Client: My target is the TRAM domain of RimO, the ribosomal protein uS12 methylthiotransferase, from Prochlorococcus marinus: QSYVGSKMKILVEKISDNNELIGRSYNFAPEIDGTVILSVKDKIDLKNYSGKFVEANISFADEYDLYGETLK

The starting antibody Fv is: VH: QVQLVQSGAEVKKPGSSVKVSCKASGGTLGHPTINWVRQAPGQGLEWMGGIWLLSGTPNYAQKFQGRVTITADKSTSTAYMELSSLRSEDTAVYYCARVHRSRGRGYTYQEVWGQGTTVTVSS VL: QSVLTQPPSASGTPGQRVTISCSGSSSNNDYSGINWYQQLPGTAPKLLIYDDDERPSGVPDRFSGSKSGTSASLAISGLQSEDEADYYCAALDLDTQDKVFGGGIKLTVL

Co-folded model of the target and the binder:
Amino acid sequence: QSYVGSKMKILVEKISDNNELIGRSYNFAPEIDGTVILSVKDKIDLKNYSGKFVEANISFADEYDLYGETLK
Amino acid sequence: QVQLVQSGAEVKKPGSSVKVSCKASGGTLGHPTINWVRQAPGQGLEWMGGIWLLSGTPNYAQKFQGRVTITADKSTSTAYMELSSLRSEDTAVYYCARVHRSRGRGYTYQEVWGQGTTVTVSS
Amino acid sequence: QSVLTQPPSASGTPGQRVTISCSGSSSNNDYSGINWYQQLPGTAPKLLIYDDDERPSGVPDRFSGSKSGTSASLAISGLQSEDEADYYCAALDLDTQDKVFGGGIKLTVL
């Protein structure tokens, strides 16, 4: 969709058992008020991301959710 | 409705390699993740690694780092796990599992597991 | 490094409520949300619970999960003979980024 290929600022809410950061976008576009699911590029301490913002590249969208990877 | 169909049983000699395939039927491999899990006879489940399908980036369990290679070919809807330098301890059933996550009105989180591939390592 | 510990067995009678436990290491390591799997003899595991307490579509509500600190529980109410299986907890170890399974617990329905 229009957000695929863009960079976004994501508030991380939780971490799954599949090495995923799960969060929400704070962009003001109404159509992206869904969950953002990110893989972490580097093997790092995931505990430090919870409750913080990360920058991510968005690579895929389904009907309600965005998918991507962290930039760091 | 997606099913994962794995390659058939294999008998291997110590020191060799095995490559197990996992093909999606009734759909694509999907997103975001395929995991590989094995189970030795009479033992519990052991995660080997997985692959983030959107980028093709694998993540390997520490125990298998250096011996396992996980790949995916989206054009054939098939994931692969290759384990090298086989030992008798590697005798196990090897499973692939697809994680599907979607949030929406009918939010769903699903795992679909393949039927398993028995690999026997003996001289 | 991190280990999810489960007792080796449990039992119950039809209609009873049973609780199956899973505990993390005593260190300050954190885990992701806990998944629970059922494995019937000779079959692949089936997901029962994800993210501590969520049920996938198609799993009956007599299966429920909970988590407190490093300890998690799967409760099965209205126990049926078909519930006789091995049960595994699983999580991501947030320090190693390895997915780990508990050792499994064999549930017998008497």
């Amino acid at each position: 969709q229009s957000y695929v290929g863009s960079k976004m600022k994501i508030l991380v809410e939780k971490i799954s058992d599949n090495n995923e950061l799960i969060g929400r976008s704070y962009n003001f576009a109404p159509e992206i008020d869904g969950t953002v699911i990110l893989s972490v590029k580097d093997k790092i301490d995931l505990k430090n991301y919870s409750g913080k913002f990360v920058e991510a590249n968005i690579s895929f969208a389904d009907e309600y959710d965005l998918y991507g990877e962290t930039l760091k | 409705q997606v099913q994962l169909v794995q390659s058939g049983a294999e008998v291997k000699k110590p020191g060799s390699s095995v490559k197990v395939s996992c093909k999606a039927s009734g759909g694509t491999l999907g997103h975001p993740t395929i995991n590989w899990v094995r189970q030795a006879p009479g033992q519990g489940l052991e995660w080997m690694g997985g692959i983030w399908l959107l980028s093709g980036t694998p993540n390997y369990a520490q125990k298998f780092q250096g011996r396992v290679t996980i790949t995916a070919d989206k054009s054939t809807s098939t994931a692969y796990m290759e384990l090298s330098s086989l030992r008798s301890e590697d005798t196990a059933v090897y499973y692939c599992a697809r994680v599907h996550r979607s949030r929406g009105r009918g939010y769903t989180y699903q795992e679909v597991w393949g039927q398993g591939t028995t690999v026997t390592v003996s001289s | 490094q991190s280990v999810l510990t489960q007792p080796p067995s449990a039992s119950g009678t039809p209609g009873q409520r049973v609780t199956i436990s899973c505990s993390g290491s005593s260190s300050n390591n954190d885990y992701s949300g806990i998944n629970w799997y059922q494995q019937l003899p000779g079959t692949a595991p089936k997901l029962l619970i994800y993210d501590d307490d969520e049920r996938p579509s198609g799993v009956p509500d007599r299966f429920s999960g909970s988590k407190s600190g490093t300890s998690a529980s799967l409760a099965i109410s209205g126990l049926q003979s078909e519930d006789e299986a091995d049960y595994y907890c699983a999580a991501l170890d947030l320090d190693t980024q390895d997915k780990v399974f508990g050792g499994g617990i064999k549930l017998t329905v008497l």

How does it sit?

Consultant: All structures and binding effects here come from calculation, not experiment. Numbering is sequential along each chain; residues marked heavy or light are the antibody's, and the rest are the target's.

Heavy W52 and heavy R101 cover the strands around I37, while heavy H31 and heavy L54 lie against F60 and Y67. Both chains surround the loop carrying D17 and N18, and light CDR3 reaches K43, L46 and K47.

Client: What does heavy S55Y do?

Consultant: The serine hydrogen-bonds to target E69. With tyrosine, predicted affinity decreases. The ring rests on E69 and bonds to S59 instead, apparently a poor exchange.

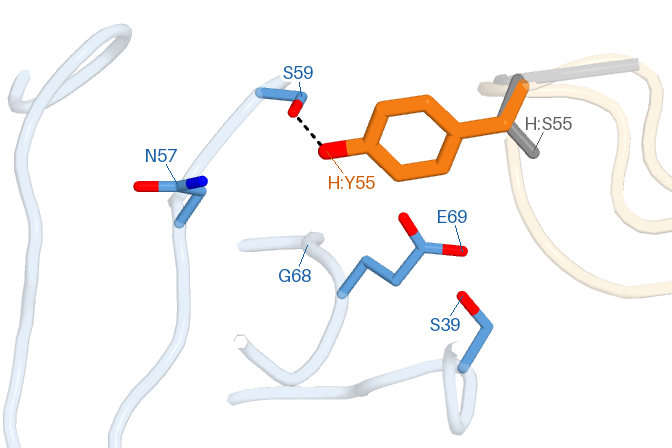
Heavy S55Y near target S59 and E69, with the old side chain gray, the new one orange and target residues blue. Only one of the repeated predictions is pictured each time, with dashes for its possible hydrogen bonds; only those that persist from model to model count as bonds in the text.

Client: And heavy S102I?

Consultant: This serine only grazes target D65 and Y67. Predicted affinity is about the same. Isoleucine finds no lasting contact, so its hydrophobic surface probably goes unused.

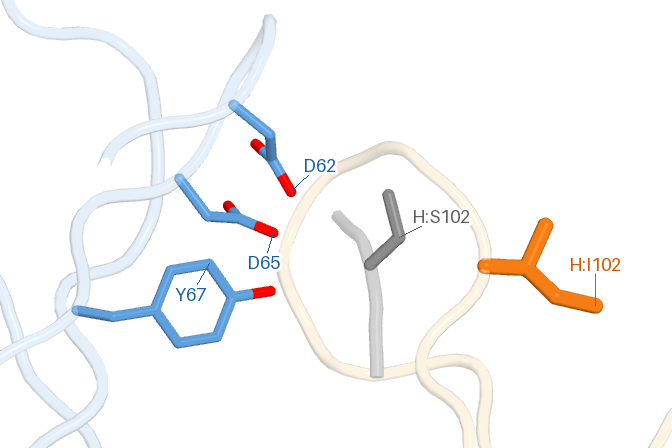
Heavy S102I with target D62, D65 and Y67.

Client: What about heavy R101Y/light N35K?

Consultant: The arginine pairs with target E20, covers I22 and I37, and makes a backbone hydrogen bond to Y67; the asparagine bonds to D17. The calculation has no clear preference. Tyrosine keeps I22 and bonds to K14, while lysine pairs with D17, perhaps offsetting the lost salt bridge.

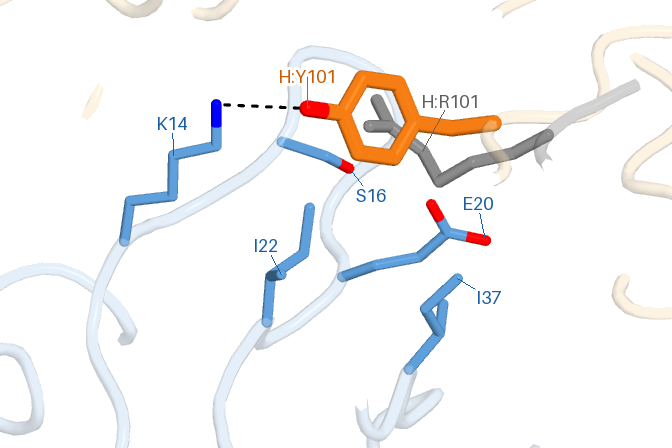
Heavy R101Y with target K14, E20, I22 and I37.

Client: And heavy R101L/light N35H?

Consultant: The same contacts around target E20 and D17 are at stake. This mutant is expected to bind much like its parent, the best design so far. Leucine retains I37 and Y67, and histidine bonds to D17, suggesting the arginine's charge is dispensable.

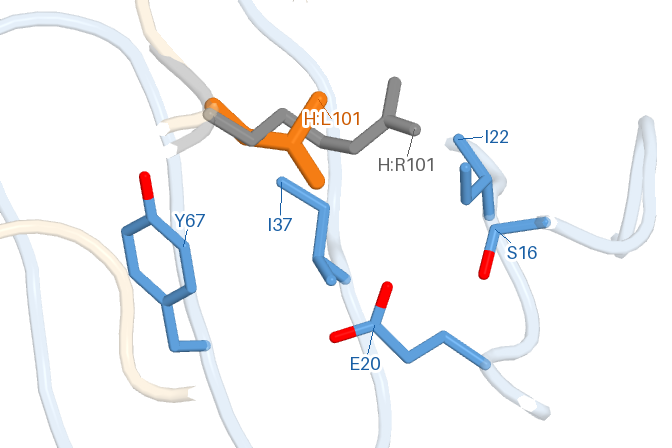
Heavy R101L with target E20, I22, I37 and Y67.

Client: How does heavy S102V/light D30E fare?

Consultant: Both originals are peripheral, the serine near target D65 and Y67, the aspartate near K47. Predicted affinity hardly changes, although the pose shifts. Neither replacement engages the target firmly, which may be why.

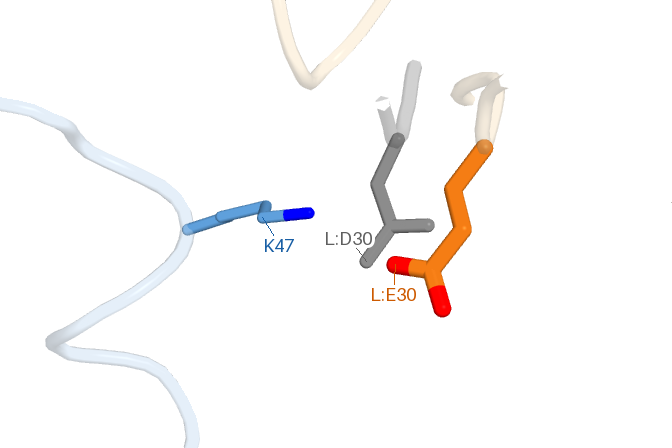
Light D30E with target K47.

Client: Heavy N59D?

Consultant: The asparagine brushes target N19 and K43. The substitution is neither favored nor disfavored by the calculation. Aspartate bonds to N19, but light Q97 loses a bond to that residue, so the changes may cancel.

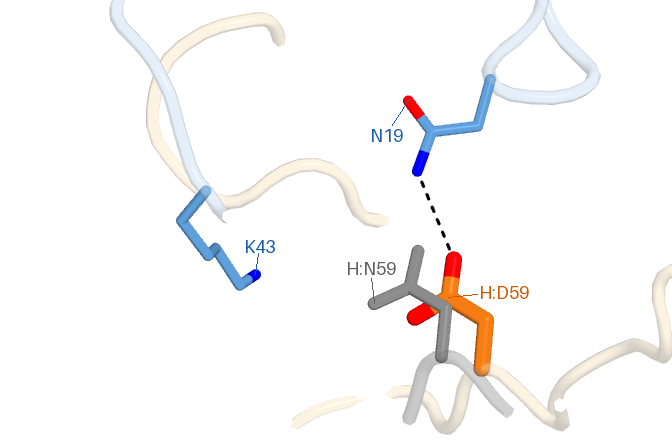
Heavy N59D with target N19 and K43.

Client: What happens with heavy S102N?

Consultant: The serine sits at the edge of target D65 and Y67. Predicted affinity stays level. Asparagine merely skims them and D62, probably too loosely to matter.

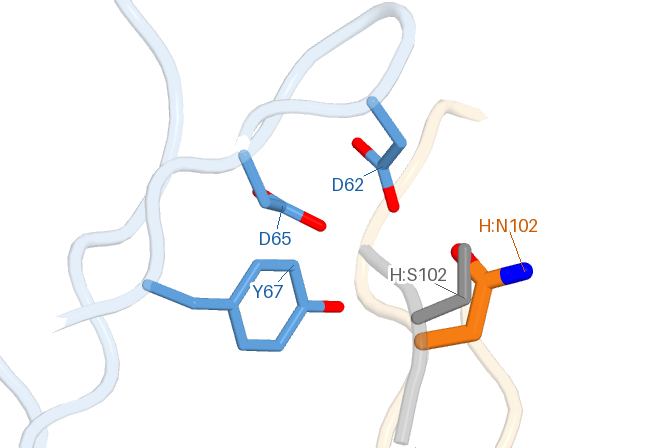
Heavy S102N with target D62, D65 and Y67.

Client: And heavy Y109H?

Consultant: The tyrosine hydrogen-bonds to target N18. The complex is predicted to be about equally stable. Histidine loses that bond, but heavy T33 forms one to N18, possibly compensating.

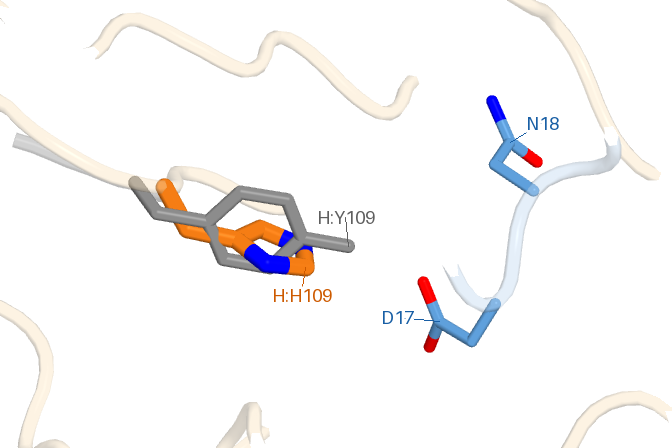
Heavy Y109H with target D17 and N18.

Client: What about heavy H31W?

Consultant: The histidine lies against target F60 and Y67. The mutant is expected to be a comparable binder. Tryptophan rests only on F60, so the larger ring seems to add nothing.

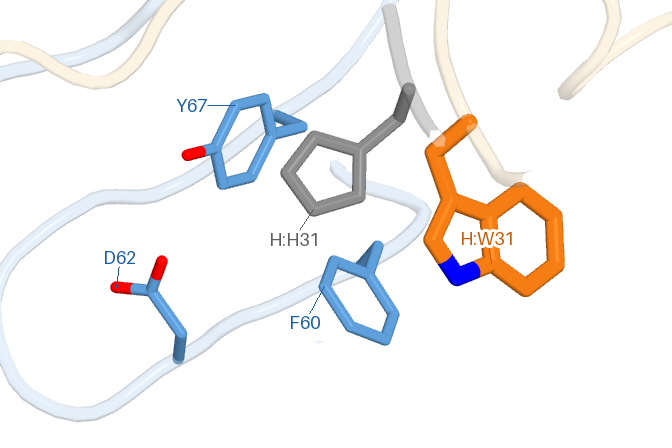
Heavy H31W with target F60, D62 and Y67.

Client: Heavy H31K/light S32H?

Consultant: The histidine touches that aromatic pair, and the serine touches target S16. Predicted affinity is essentially unchanged. Lysine keeps both rings and adds a salt bridge to D62, but the S16 contact goes and light D51 parts from K14, plausibly balancing the gain.

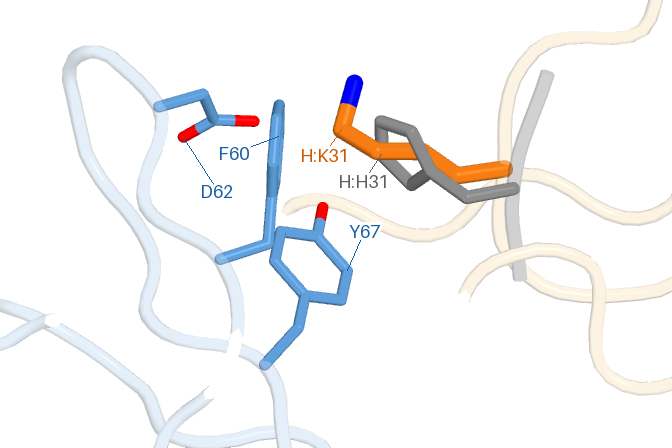
Heavy H31K with target F60, D62 and Y67.

Client: How about heavy W52T/heavy V99H?

Consultant: The tryptophan spans target E20, I37, L38 and S39, and the valine meets N18. The calculation rates this mutant alongside the parent. Threonine keeps only S39, while histidine adds a hydrogen bond to N18 that may make up for the lost packing.

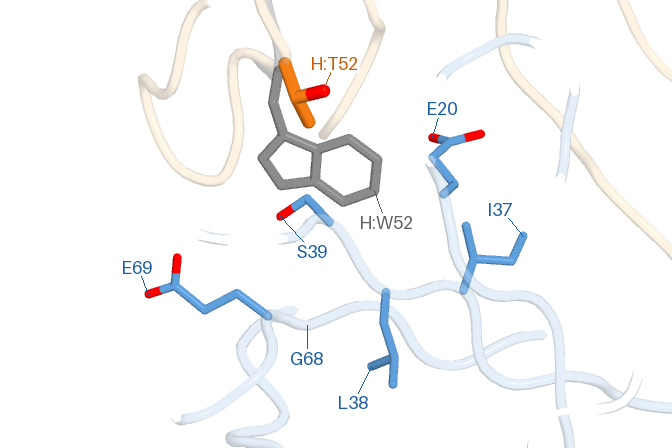
Heavy W52T with target E20, I37, L38 and S39.

Client: And light L92A?

Consultant: The leucine presses against target D17 and N19. Predicted affinity increases slightly, and this mutant becomes the parent. Alanine still touches D17, while light L94 gains a backbone hydrogen bond with L46. A smaller side chain may let the loop settle better.

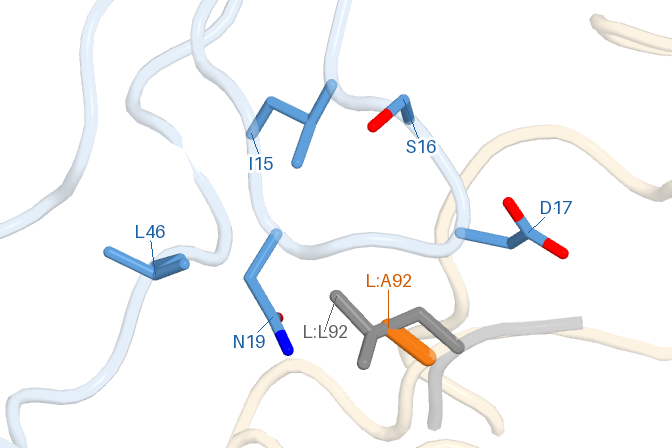
Light L92A with target D17, N19 and L46.

Client: What does heavy G104T/light K99T do?

Consultant: The glycine scarcely reaches target T35 and D65; the lysine forms a salt bridge with D17. Predicted affinity holds about steady. Neither threonine makes lasting contact and the pose shifts, so contacts formed elsewhere may cover for the bridge.

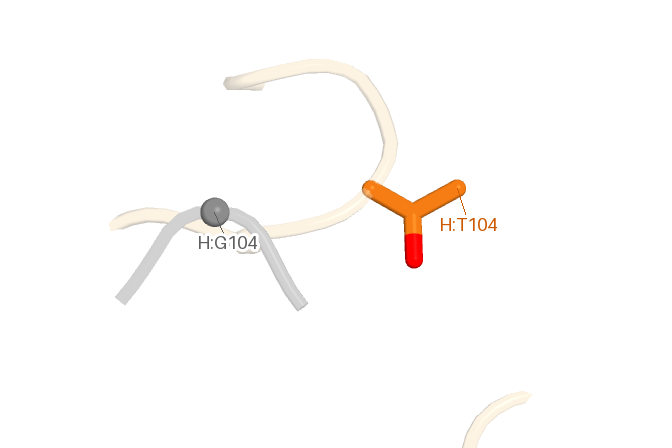
Heavy G104T, with the old binder laid onto the new pose.

Client: Heavy S102Y?

Consultant: In this parent, the serine hydrogen-bonds to target D65. The calculation sees little difference. Tyrosine only grazes I37, D65 and Y67, suggesting that this position contributes little, whatever its side chain.

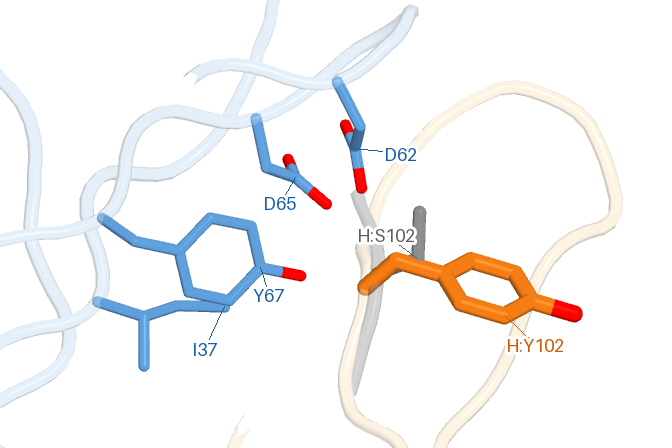
Heavy S102Y with target I37, D65 and Y67.

Client: What about light K99Y?

Consultant: This is the lysine paired with target D17. The substitution is predicted to destabilize the complex. Tyrosine has no stable partner, and the antibody sits differently. Since the threonine mutant tolerated losing the bridge, the ring's bulk may be part of the problem.

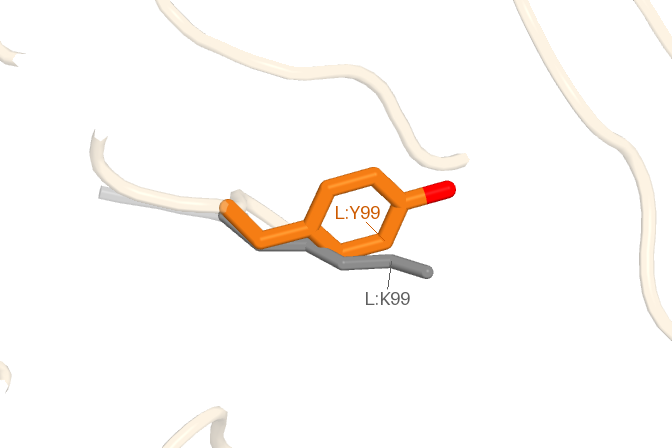
Light K99Y, with the old binder laid onto the new pose.

Client: And light D95E?

Consultant: In the parent, the aspartate lies near target D45, another negative charge. The mutant is expected to be a stronger binder and becomes the parent, keeping light L92A. Glutamate remains near D45, but packs against it and forms a salt bridge with K47, probably thanks to its extra reach.

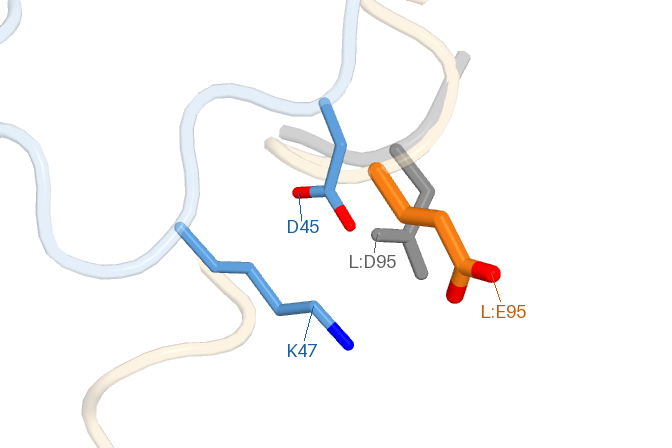
Light D95E with target D45 and K47.

Client: How does heavy R101W/heavy Y107L fare?

Consultant: Here the arginine covers target I22 and I37 and makes a backbone bond to Y67; the tyrosine has no persistent contact. The pair is favored by the calculation and is carried forward. Tryptophan covers both isoleucines and hydrogen-bonds to E20, while leucine reaches T35 and I37. Better burial of this hydrophobic patch is a likely reason, though neither substitution can take sole credit.

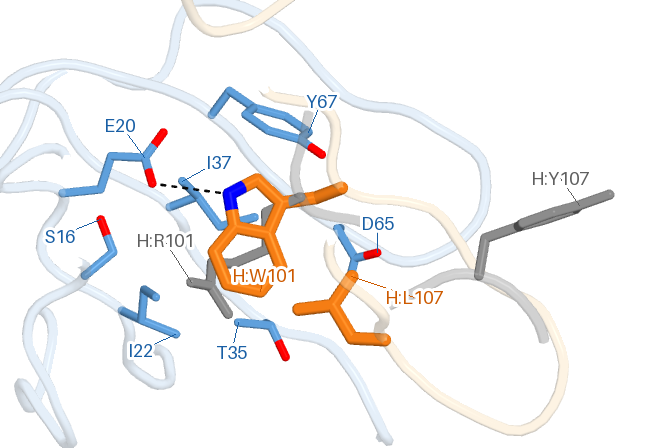
Heavy R101W/heavy Y107L with target E20, I22, T35 and I37.

Client: What about heavy W52S/light N35H?

Consultant: The tryptophan now spans target E20, I37, L38, S39 and Y67, and the asparagine bonds to D17. Predicted affinity decreases sharply, so the parent stays. Histidine preserves the D17 contacts, but serine hardly reaches even S39. Lost packing is the likely cause, though it is not isolated, and threonine was tolerated alongside heavy V99H in an earlier parent.

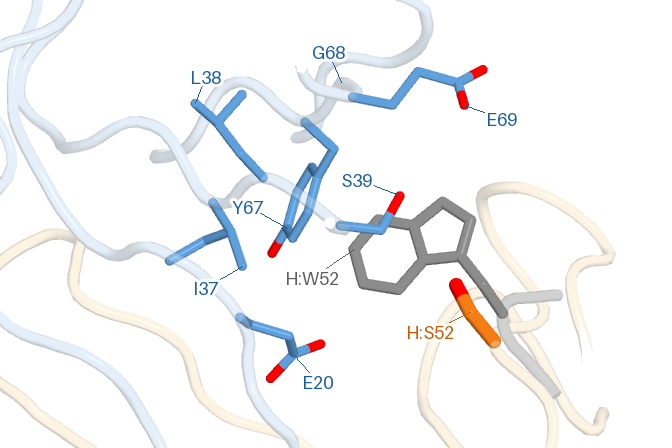
Heavy W52S with target E20, I37, L38, S39 and Y67.

Client: And heavy N35L/heavy L54M?

Consultant: The asparagine hydrogen-bonds to target N18, and the leucine rests on F60 and Y67. This mutant is expected to be a weaker binder. Methionine keeps both aromatic contacts, while the new leucine cannot supply the bond to N18. That loss may explain the result, but either substitution could contribute.

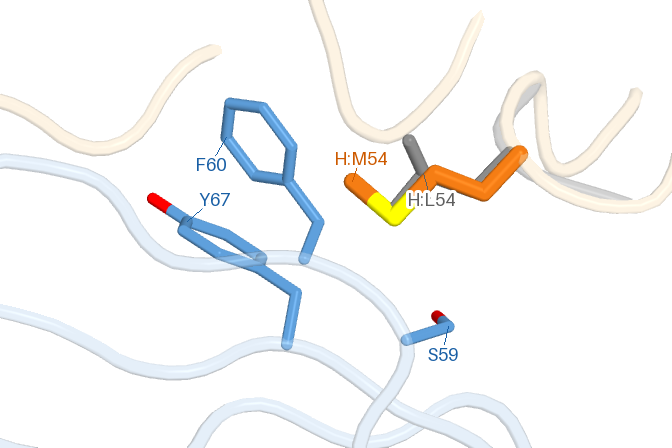
Heavy L54M with target S59, F60 and Y67.

Client: Which design comes out best?

Consultant: The one carrying heavy R101W/heavy Y107L/light L92A/light D95E. It is expected to be a far stronger binder than the start, with moderate confidence in the modelled interface. Its sequence is: VH: QVQLVQSGAEVKKPGSSVKVSCKASGGTLGHPTINWVRQAPGQGLEWMGGIWLLSGTPNYAQKFQGRVTITADKSTSTAYMELSSLRSEDTAVYYCARVHWSRGRGLTYQEVWGQGTTVTVSS VL: QSVLTQPPSASGTPGQRVTISCSGSSSNNDYSGINWYQQLPGTAPKLLIYDDDERPSGVPDRFSGSKSGTSASLAISGLQSEDEADYYCAAADLETQDKVFGGGIKLTVL

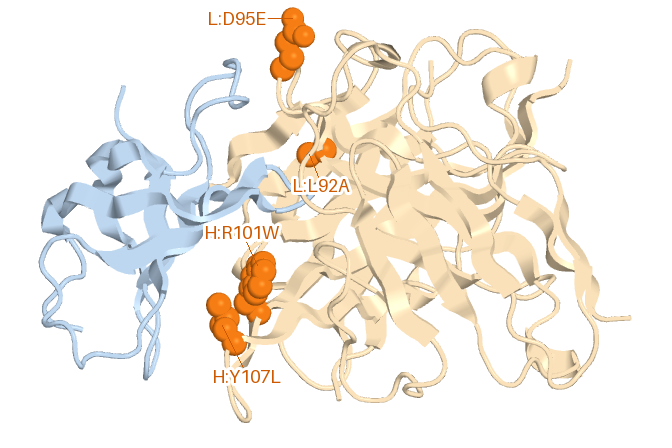
The final complex, with the target pale blue, the binder pale orange and the substituted side chains as orange spheres.

Client: So what does this target want from a binder?

Consultant: The predictions favor broad hydrophobic cover of the strands around target I22 and I37, from tryptophans at heavy 52 and heavy 101 and leucine at heavy 107. Heavy H31 and heavy L54 extend that cover to F60 and Y67.

Around the target's loops, they favor polar partners: heavy N35 for N18, light N35 and light K99 for D17, and glutamate at light 95 to reach K47. A small side chain at light 92 helps slightly, while heavy 102 accepts varied residues without benefit.

They disfavor tyrosine at heavy 55 or light 99. Less certainly, because those substitutions come in pairs, they also argue against shrinking heavy W52 without compensation or making heavy N35 hydrophobic.